Q: The target is a methylated-DNA-protein-cysteine methyltransferase from Geomicrobium: MSNFYEEVYALTKQIPPGSVATYGLIARWLGNPRGARAVGWALQRTPHGARIPAHRVVRRDGTLAADHVFGGSDIQKELLENEGVPFTGNDRIDMNKAVWSGPVTDRFDA

The starting binder is a nanobody, numbered sequentially along its chain: EVQLVESGGGVVQPGGSLRLSCVASRITSPLLIVAWYRQTPGNQRDWLATILLSGVTWYADSVKGRFTVSRDNAKNTVYLQMNSLRPEDTALYYCRDQNKGYWGQGTLVTVSS

Predicted complex (target, then binder):
């Protein structure tokens, strides 16, 4: 099993509902700035039952994944809208508002 | 069963510096995502900084420019360098394995004249 795939899954799990990350941003944060396609391959191969929110990883221009990846681009859009991700229209995410600032976690009580 | 142990806390005067350490043991691979938090009595734990295995970092506005997180992957250790300390920095400081959710036990920092 590739350590890179595990790193992609671990970082993707940190993306909160209401935010998105790009394939390239994840690759850069993991120290592989040329690895956007490898991030995509890892997310397509998400282990069964792992509950990785792959729908929150999107293209740089805010367009959604191809229809066959999530059972259709309408399904990915519905998931993102239900989580509060803003769209500018024509199934394009408002990337100025939606892009995740990084794994800055919520506060926790002791 | 990862174990995280913080150390380096103590008493320091305002304007002083401390370096905290977070040592991870019982691990099979280096921790991917490690964060520092602090807590004062009666309050939530506040996020301070995050570091990835790659070395990429993020900081809370309240500590940016004064605190630096770093790591030594060969020693499975993450550090928090705290400079220009203020009385408001007095707290119990924790490191956390952000991916797995494990917390250390904390190390106390007291900033007082």
């Amino acid at each position: 099993m590739s350590n890179f795939y595990e790193e992609v899954y671990a970082l993707t799990k940190q993306i909160p509902p209401g935010s998105v990350a790009t394939y390239g941003l994840i690759a850069r944060w993991l120290g592989n700035p040329r690895g956007a396609r490898a991030v995509g391959w890892a997310l397509q191969r998400t282990p069964h039952g792992a509950r990785i929110p792959a729908h929150r990883v999107v293209r740089r221009d805010g367009t959604l994944a191809a229809d066959h990846v999530f059972g259709g681009s309408d399904i990915q859009k519905e998931l993102l809208e239900n989580e509060g991700v803003p769209f500018t229209g024509n199934d394009r995410i408002d990337m100025n508002k939606a892009v995740w600032s990084g794994p800055v976690t919520d506060r926790f009580d002791a | 069963e990862v174990q995280l142990v913080e150390s380096g806390g103590g008493v320091v005067q305002p304007g002083g510096s401390l370096r905290l350490s977070c040592v991870a043991s019982r691990i099979t691979s280096p921790l991917l995502i490690v964060a520092w938090y602090r807590q004062t009595p009666g309050n939530q734990r506040d996020w301070l900084a995050t570091i990835l295995l790659s070395g990429v970092t993020w900081y809370a506005d309240s500590v940016k420019g004064r605190f630096t997180v770093s790591r030594d992957n060969a020693k499975n250790t993450v550090y928090l360098q705290m400079n220009s300390l203020r009385p408001e920095d007095t707290a119990l400081y924790y490191c956390r394995d952000q991916n797995k959710g494990y917390w250390g036990q904390g190390t106390l920092v007291t900033v007082s004249s």

Where do they meet?

A: The nanobody's CDR1 and CDR3 lie against a target helix bearing Glu7, Ala10, Leu11 and Gln14. CDR2 reaches the target's Leu11, Trp29, Leu30 and the loop from Ser101 to Val104, while framework residues and CDR3 meet target Phe108. All structures and outcomes here are model predictions, untested by experiment.

Q: Each step alters the incumbent, the best design so far. Should I33F with W58I be considered a gain-of-binding variant?

A: No, it is predicted to lose binding heavily, with no reliable pose. The binder's Ile33 sits against target Ala10, Leu11 and Gln14. Its Trp58 spans target Trp29, Gly102, Pro103 and Val104 and hydrogen-bonds to the Ser101 backbone. Phenylalanine may crowd the helix, and isoleucine lacks tryptophan's breadth, but either could be responsible.

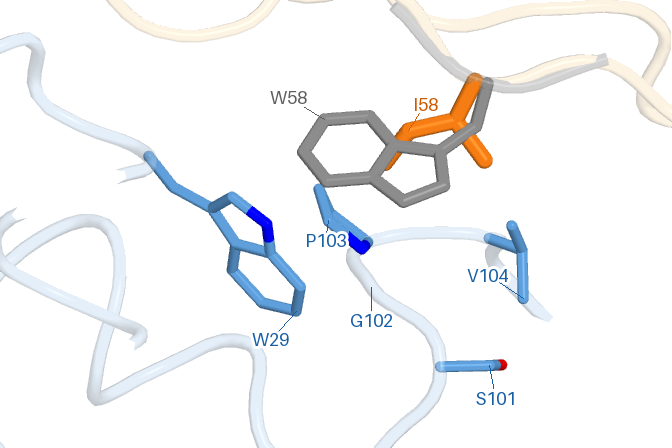
W58I on the incumbent's pose near target Trp29 and Ser101 to Val104, with the old side chain gray, the new orange and the target blue. Dashes in these pictures mark polar contacts in a single prediction; a bond that most other predictions lack is treated as absent in the text.

Q: How does S54P compare with the incumbent?

A: It probably matches it, so the incumbent stays. In CDR2, Ser54 hydrogen-bonds to the target's Trp29 backbone and touches Leu30. Proline gives up the bond but rests against Leu30 and Gly31, which may compensate.

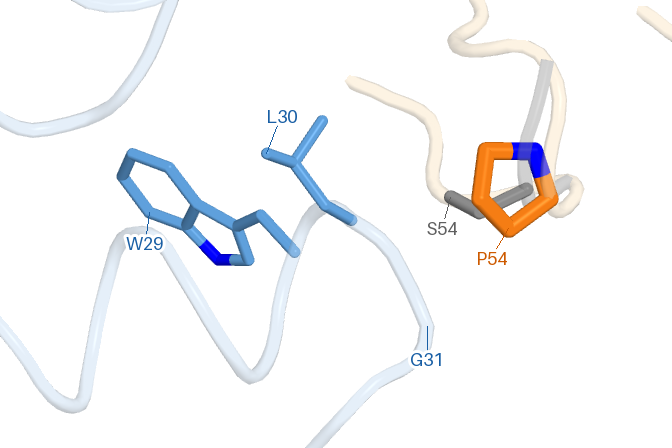
S54P beside target Trp29, Leu30 and Gly31.

Q: Does I33L with S54P hold the target more tightly?

A: Seemingly not; its predicted grip loosens. Leu33 keeps target Gln14 but trades Ala10 and Leu11 for Pro103. Pro54 touches only Leu30, and the binder's Asn99 leaves Ala10. Since S54P alone is neutral, I33L is the likelier cause: isoleucine's branching seems to fit the helix better.

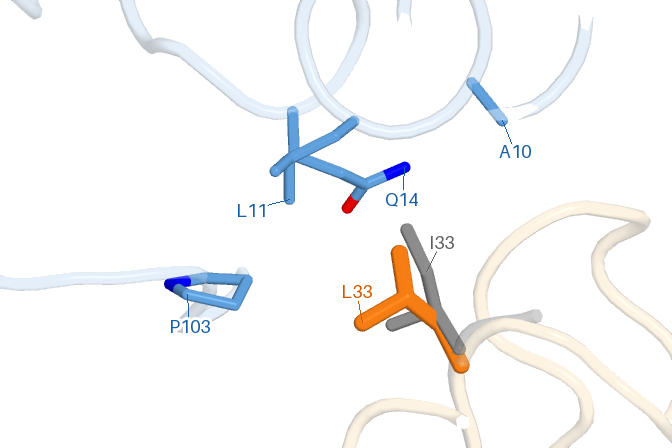
I33L among target Ala10, Leu11, Gln14 and Pro103.

Q: Is L52Q a gain, a loss or neutral?

A: A large predicted loss, with no dependable placement on the target. Leu52 in CDR2 nestles against target Leu11 and Trp29. A polar amide probably suits that greasy patch poorly.

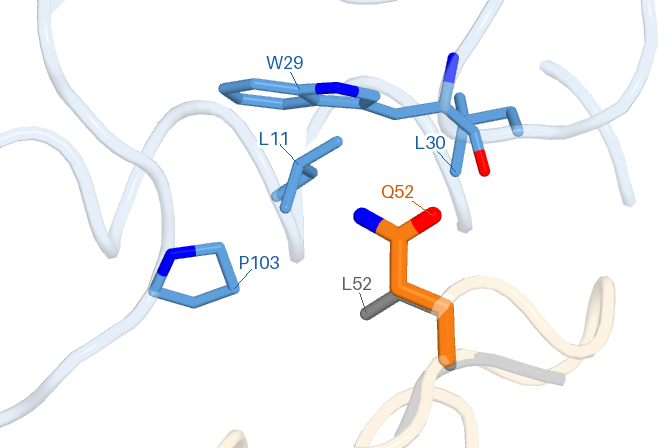
L52Q on the incumbent's pose near target Leu11 and Trp29.

Q: Is L32Q with T50S a stronger binder?

A: No, it is predicted to be far weaker, and its pose is uncertain. The binder's Leu32 leans on target Glu7, while Thr50 touches Pro103 and hydrogen-bonds to its backbone. Serine keeps the hydroxyl but drops a methyl, and glutamine adds polarity, so both may weaken packing.

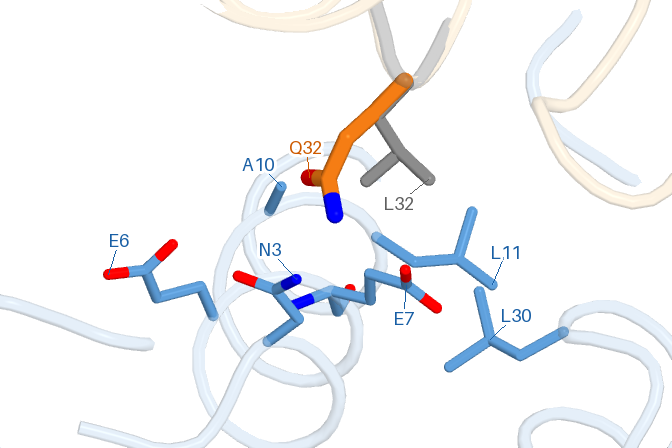
L32Q on the incumbent's pose near target Glu6, Glu7 and Ala10.

Q: Does W58Q count as a gain of binding?

A: No, the model predicts a large loss and cannot settle on a complex. This isolates the binder's Trp58. Glutamine can donate a hydrogen bond, but presumably cannot replace a broad ring lying across target Trp29 and the Pro103 loop.

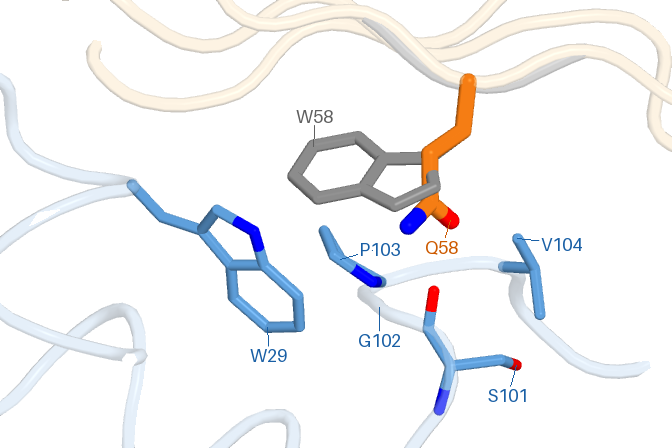
W58Q on the incumbent's pose near target Trp29 and Ser101 to Val104.

Q: How does L53N with W58H fare against the incumbent?

A: It probably underperforms by a wide margin, with no convincing pose. The binder's Leu53 only grazes target Glu7, so suspicion falls on position 58. Histidine is aromatic, but may be too small and polar to cover what tryptophan does.

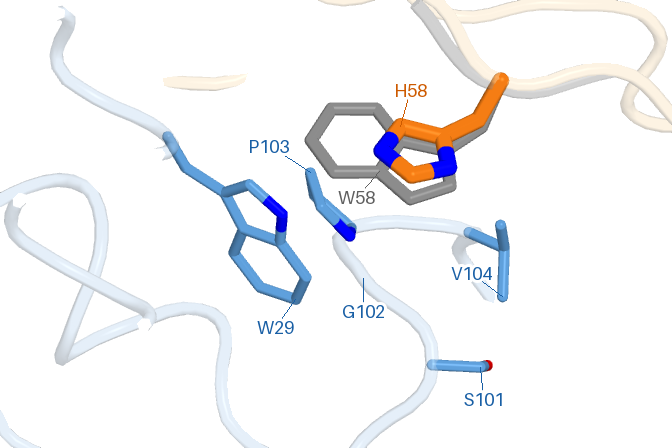
W58H on the incumbent's pose near target Trp29 and Ser101 to Val104.

Q: Does L52Y with V56A grip more tightly?

A: Seemingly not; the predicted grip is far looser and the placement unresolved. The binder's Leu52 and Val56 both press on target Trp29. Tyrosine may overfill one space while alanine leaves the other short, though their effects cannot be separated.

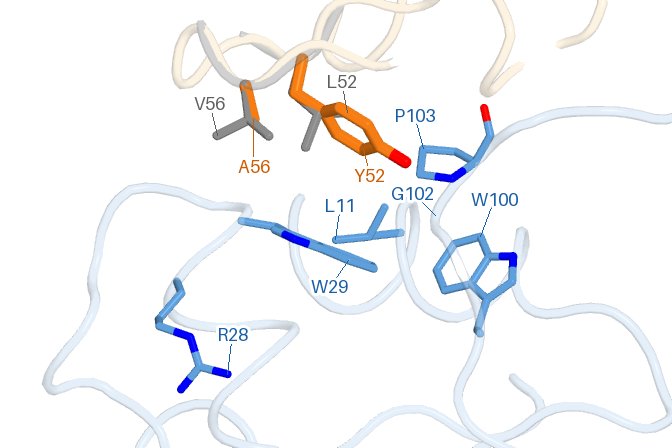
L52Y and V56A on the incumbent's pose near target Leu11, Trp29 and Pro103.

Q: How would you label L53R with N99D?

A: A predicted gain, and this becomes the incumbent. Arg53 turns a glancing contact with target Glu7 into a salt bridge. In CDR3, Asp99 keeps asparagine's contact with target Ala10 and adds a salt bridge to Lys13. Both complement charges on the helix, but this step cannot divide the credit.

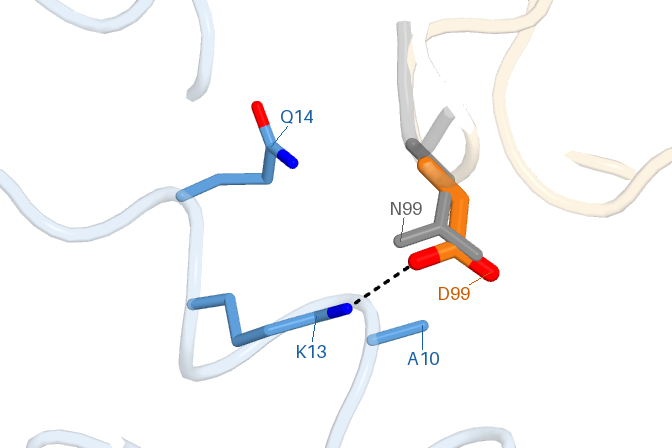
N99D beside target Ala10, Lys13 and Gln14.

Q: Is T50F a stronger binder?

A: No, it is expected to be much weaker, and no trustworthy pose emerges. Phenylalanine removes the hydroxyl with which the binder's Thr50 bonds to the target's Pro103 backbone, and its ring is probably too bulky there.

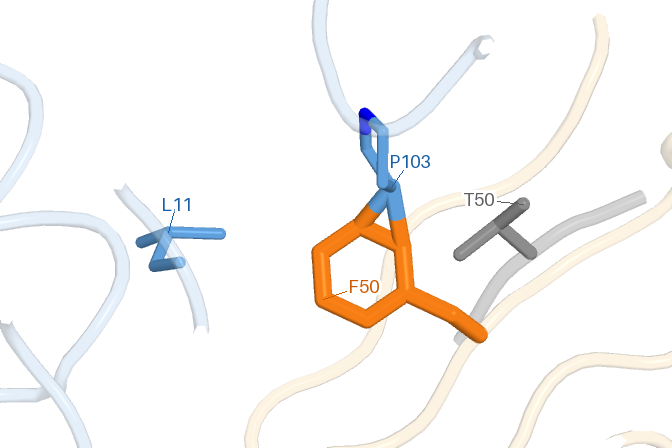
T50F near target Leu11 and Pro103.

Q: Should Q98G be considered a gain?

A: No, it is predicted to lose binding. Gln98 in CDR3 only brushes target Gln14, and glycine actually forms a backbone hydrogen bond to it. However, the binder's Tyr37 loses contact with target Asp106. Added loop flexibility may outweigh the new bond.

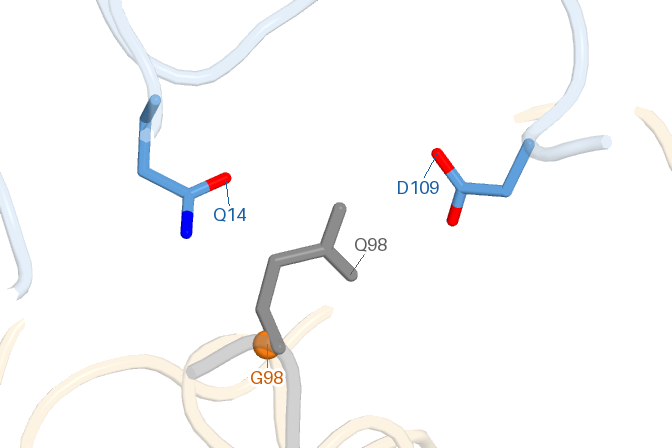
Q98G near target Gln14 and Asp109.

Q: How does K100R measure up to the incumbent?

A: It probably outperforms it, and is carried forward. Neither lysine nor arginine at this CDR3 position touches the target steadily. Elsewhere, the binder's Leu32 gains target Glu6 and Ala10, and Ile33 regains Ala10. The effect may be indirect; the contacts do not show how it arises.

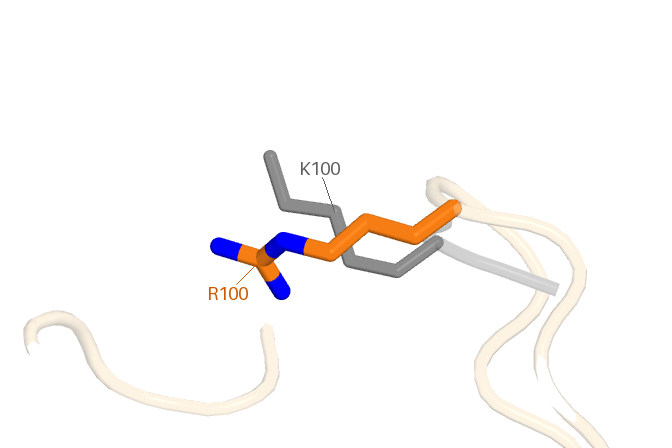
K100R, with no target residue close enough to be drawn.

Q: Does L32T with V56R hold on more tightly?

A: Seemingly not; predicted binding falls sharply, leaving no credible pose. The binder's Leu32 now covers target Glu6, Glu7 and Ala10, a reach threonine probably lacks. Arginine puts a long, charged side chain where Val56 meets target Trp29. Either could do the damage.

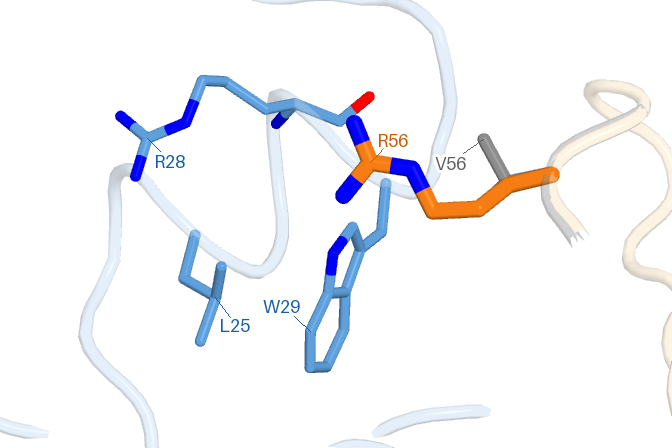
V56R on the incumbent's pose near target Leu25, Arg28 and Trp29.

Q: Gain, loss or neutral for S54N with R96G?

A: A large predicted loss. Asn54 hydrogen-bonds to the backbones of target Trp29 and Leu30, but Gly96 in CDR3 nearly abandons target Phe108, against which arginine rests. The binder's Leu32, Gln44 and Leu52 also lose target Glu6, Asp109 and Leu11, respectively. Removing arginine is a plausible cause, though not an isolated one.

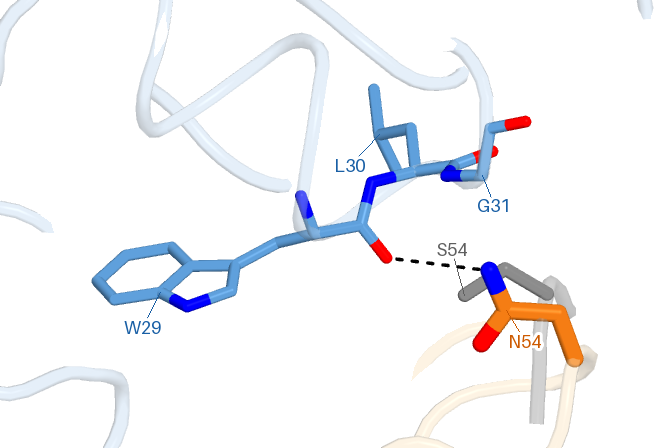
S54N beside target Trp29, Leu30 and Gly31.

Q: Is the reversion R53L a stronger binder?

A: No, it is predicted to bind about as well, so Arg53 stays. In this incumbent the arginine merely lies against target Glu7, as leucine does. The binder's Gln44 and Arg96 lose target Asp109 and Phe108 at no evident cost. This suggests that Asp99 contributes more of the earlier paired gain.

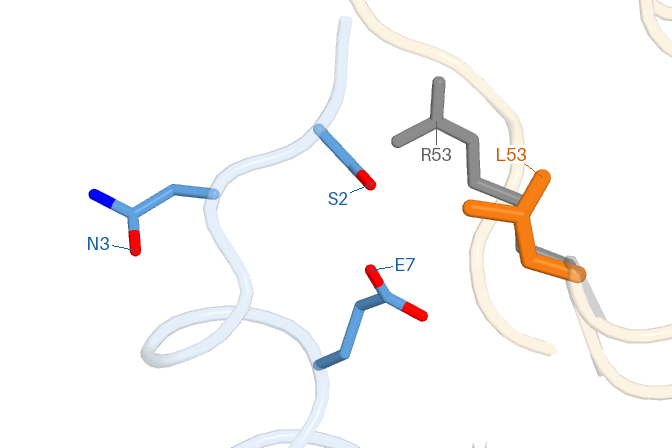
R53L near target Ser2, Asn3 and Glu7.

Q: Is W58I with Q98H a gain-of-binding variant?

A: No, a large loss is predicted, without a well-defined complex. Here the binder's Gln98 bonds to target Gln14 through its backbone, which histidine could in principle preserve. Losing Trp58's coverage of target Trp29 and the Pro103 loop is the likelier problem.

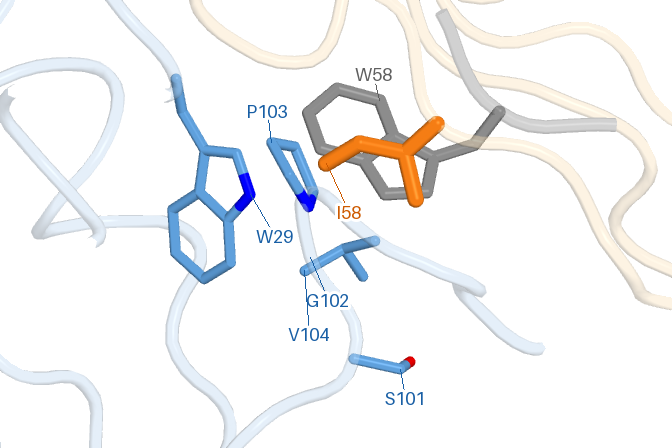
W58I on the incumbent's pose near target Trp29 and Ser101 to Val104.

Q: How does W58L with R96K compare with the incumbent?

A: It probably does far worse, and its position on the target is unclear. Lysine keeps Arg96's charge but lacks its flat end group, which may matter beside target Phe108. Leucine is hydrophobic, yet offers neither Trp58's area nor its hydrogen-bond donor. The pattern at position 58 points to W58L without clearing R96K.

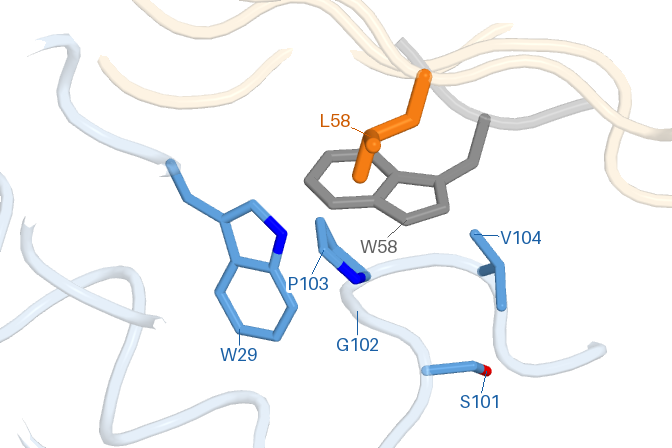
W58L on the incumbent's pose near target Trp29 and Ser101 to Val104.

Q: Which design comes out best?

A: The one carrying L53R, N99D and K100R. It is predicted to bind far better than the start, with a confidently modelled interface.

Its sequence is: EVQLVESGGGVVQPGGSLRLSCVASRITSPLLIVAWYRQTPGNQRDWLATILRSGVTWYADSVKGRFTVSRDNAKNTVYLQMNSLRPEDTALYYCRDQDRGYWGQGTLVTVSS

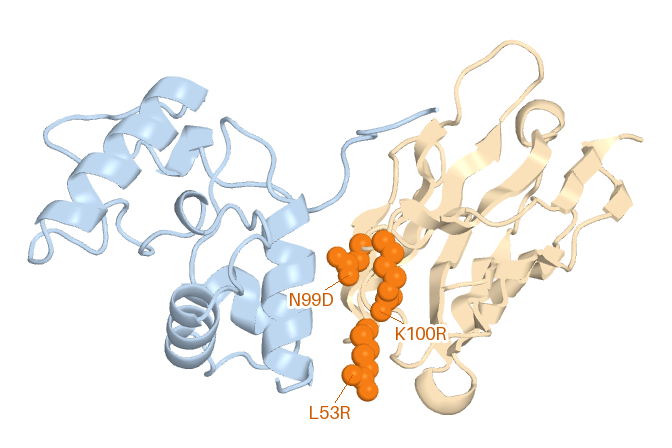
The final complex, with the target pale blue, the binder pale orange and side chains that differ from the start as orange spheres.

Q: What does this target want from a binder?

A: The predictions favor a closely fitted, largely hydrophobic CDR2 surface: Trp58 across the target's Trp29 and Pro103 loop, Leu52 against Leu11 and Trp29, and a small hydroxyl-bearing Thr50 at the Pro103 backbone. Along the target helix, they favor the binder's Ile33 and an acidic residue at 99 facing Lys13. Arginine at 100 helps without steady contact. The binder's Leu32, Val56 and Arg96 look worth keeping, although each is changed only in pairs.

Binder positions 53 and 54 are more forgiving, accepting leucine or arginine and serine or proline, respectively. The predictions argue against a smaller side chain at 58, a polar one at 52, a bulky ring at 50 and glycine at 98, and a new hydrogen bond does not by itself ensure better predicted binding.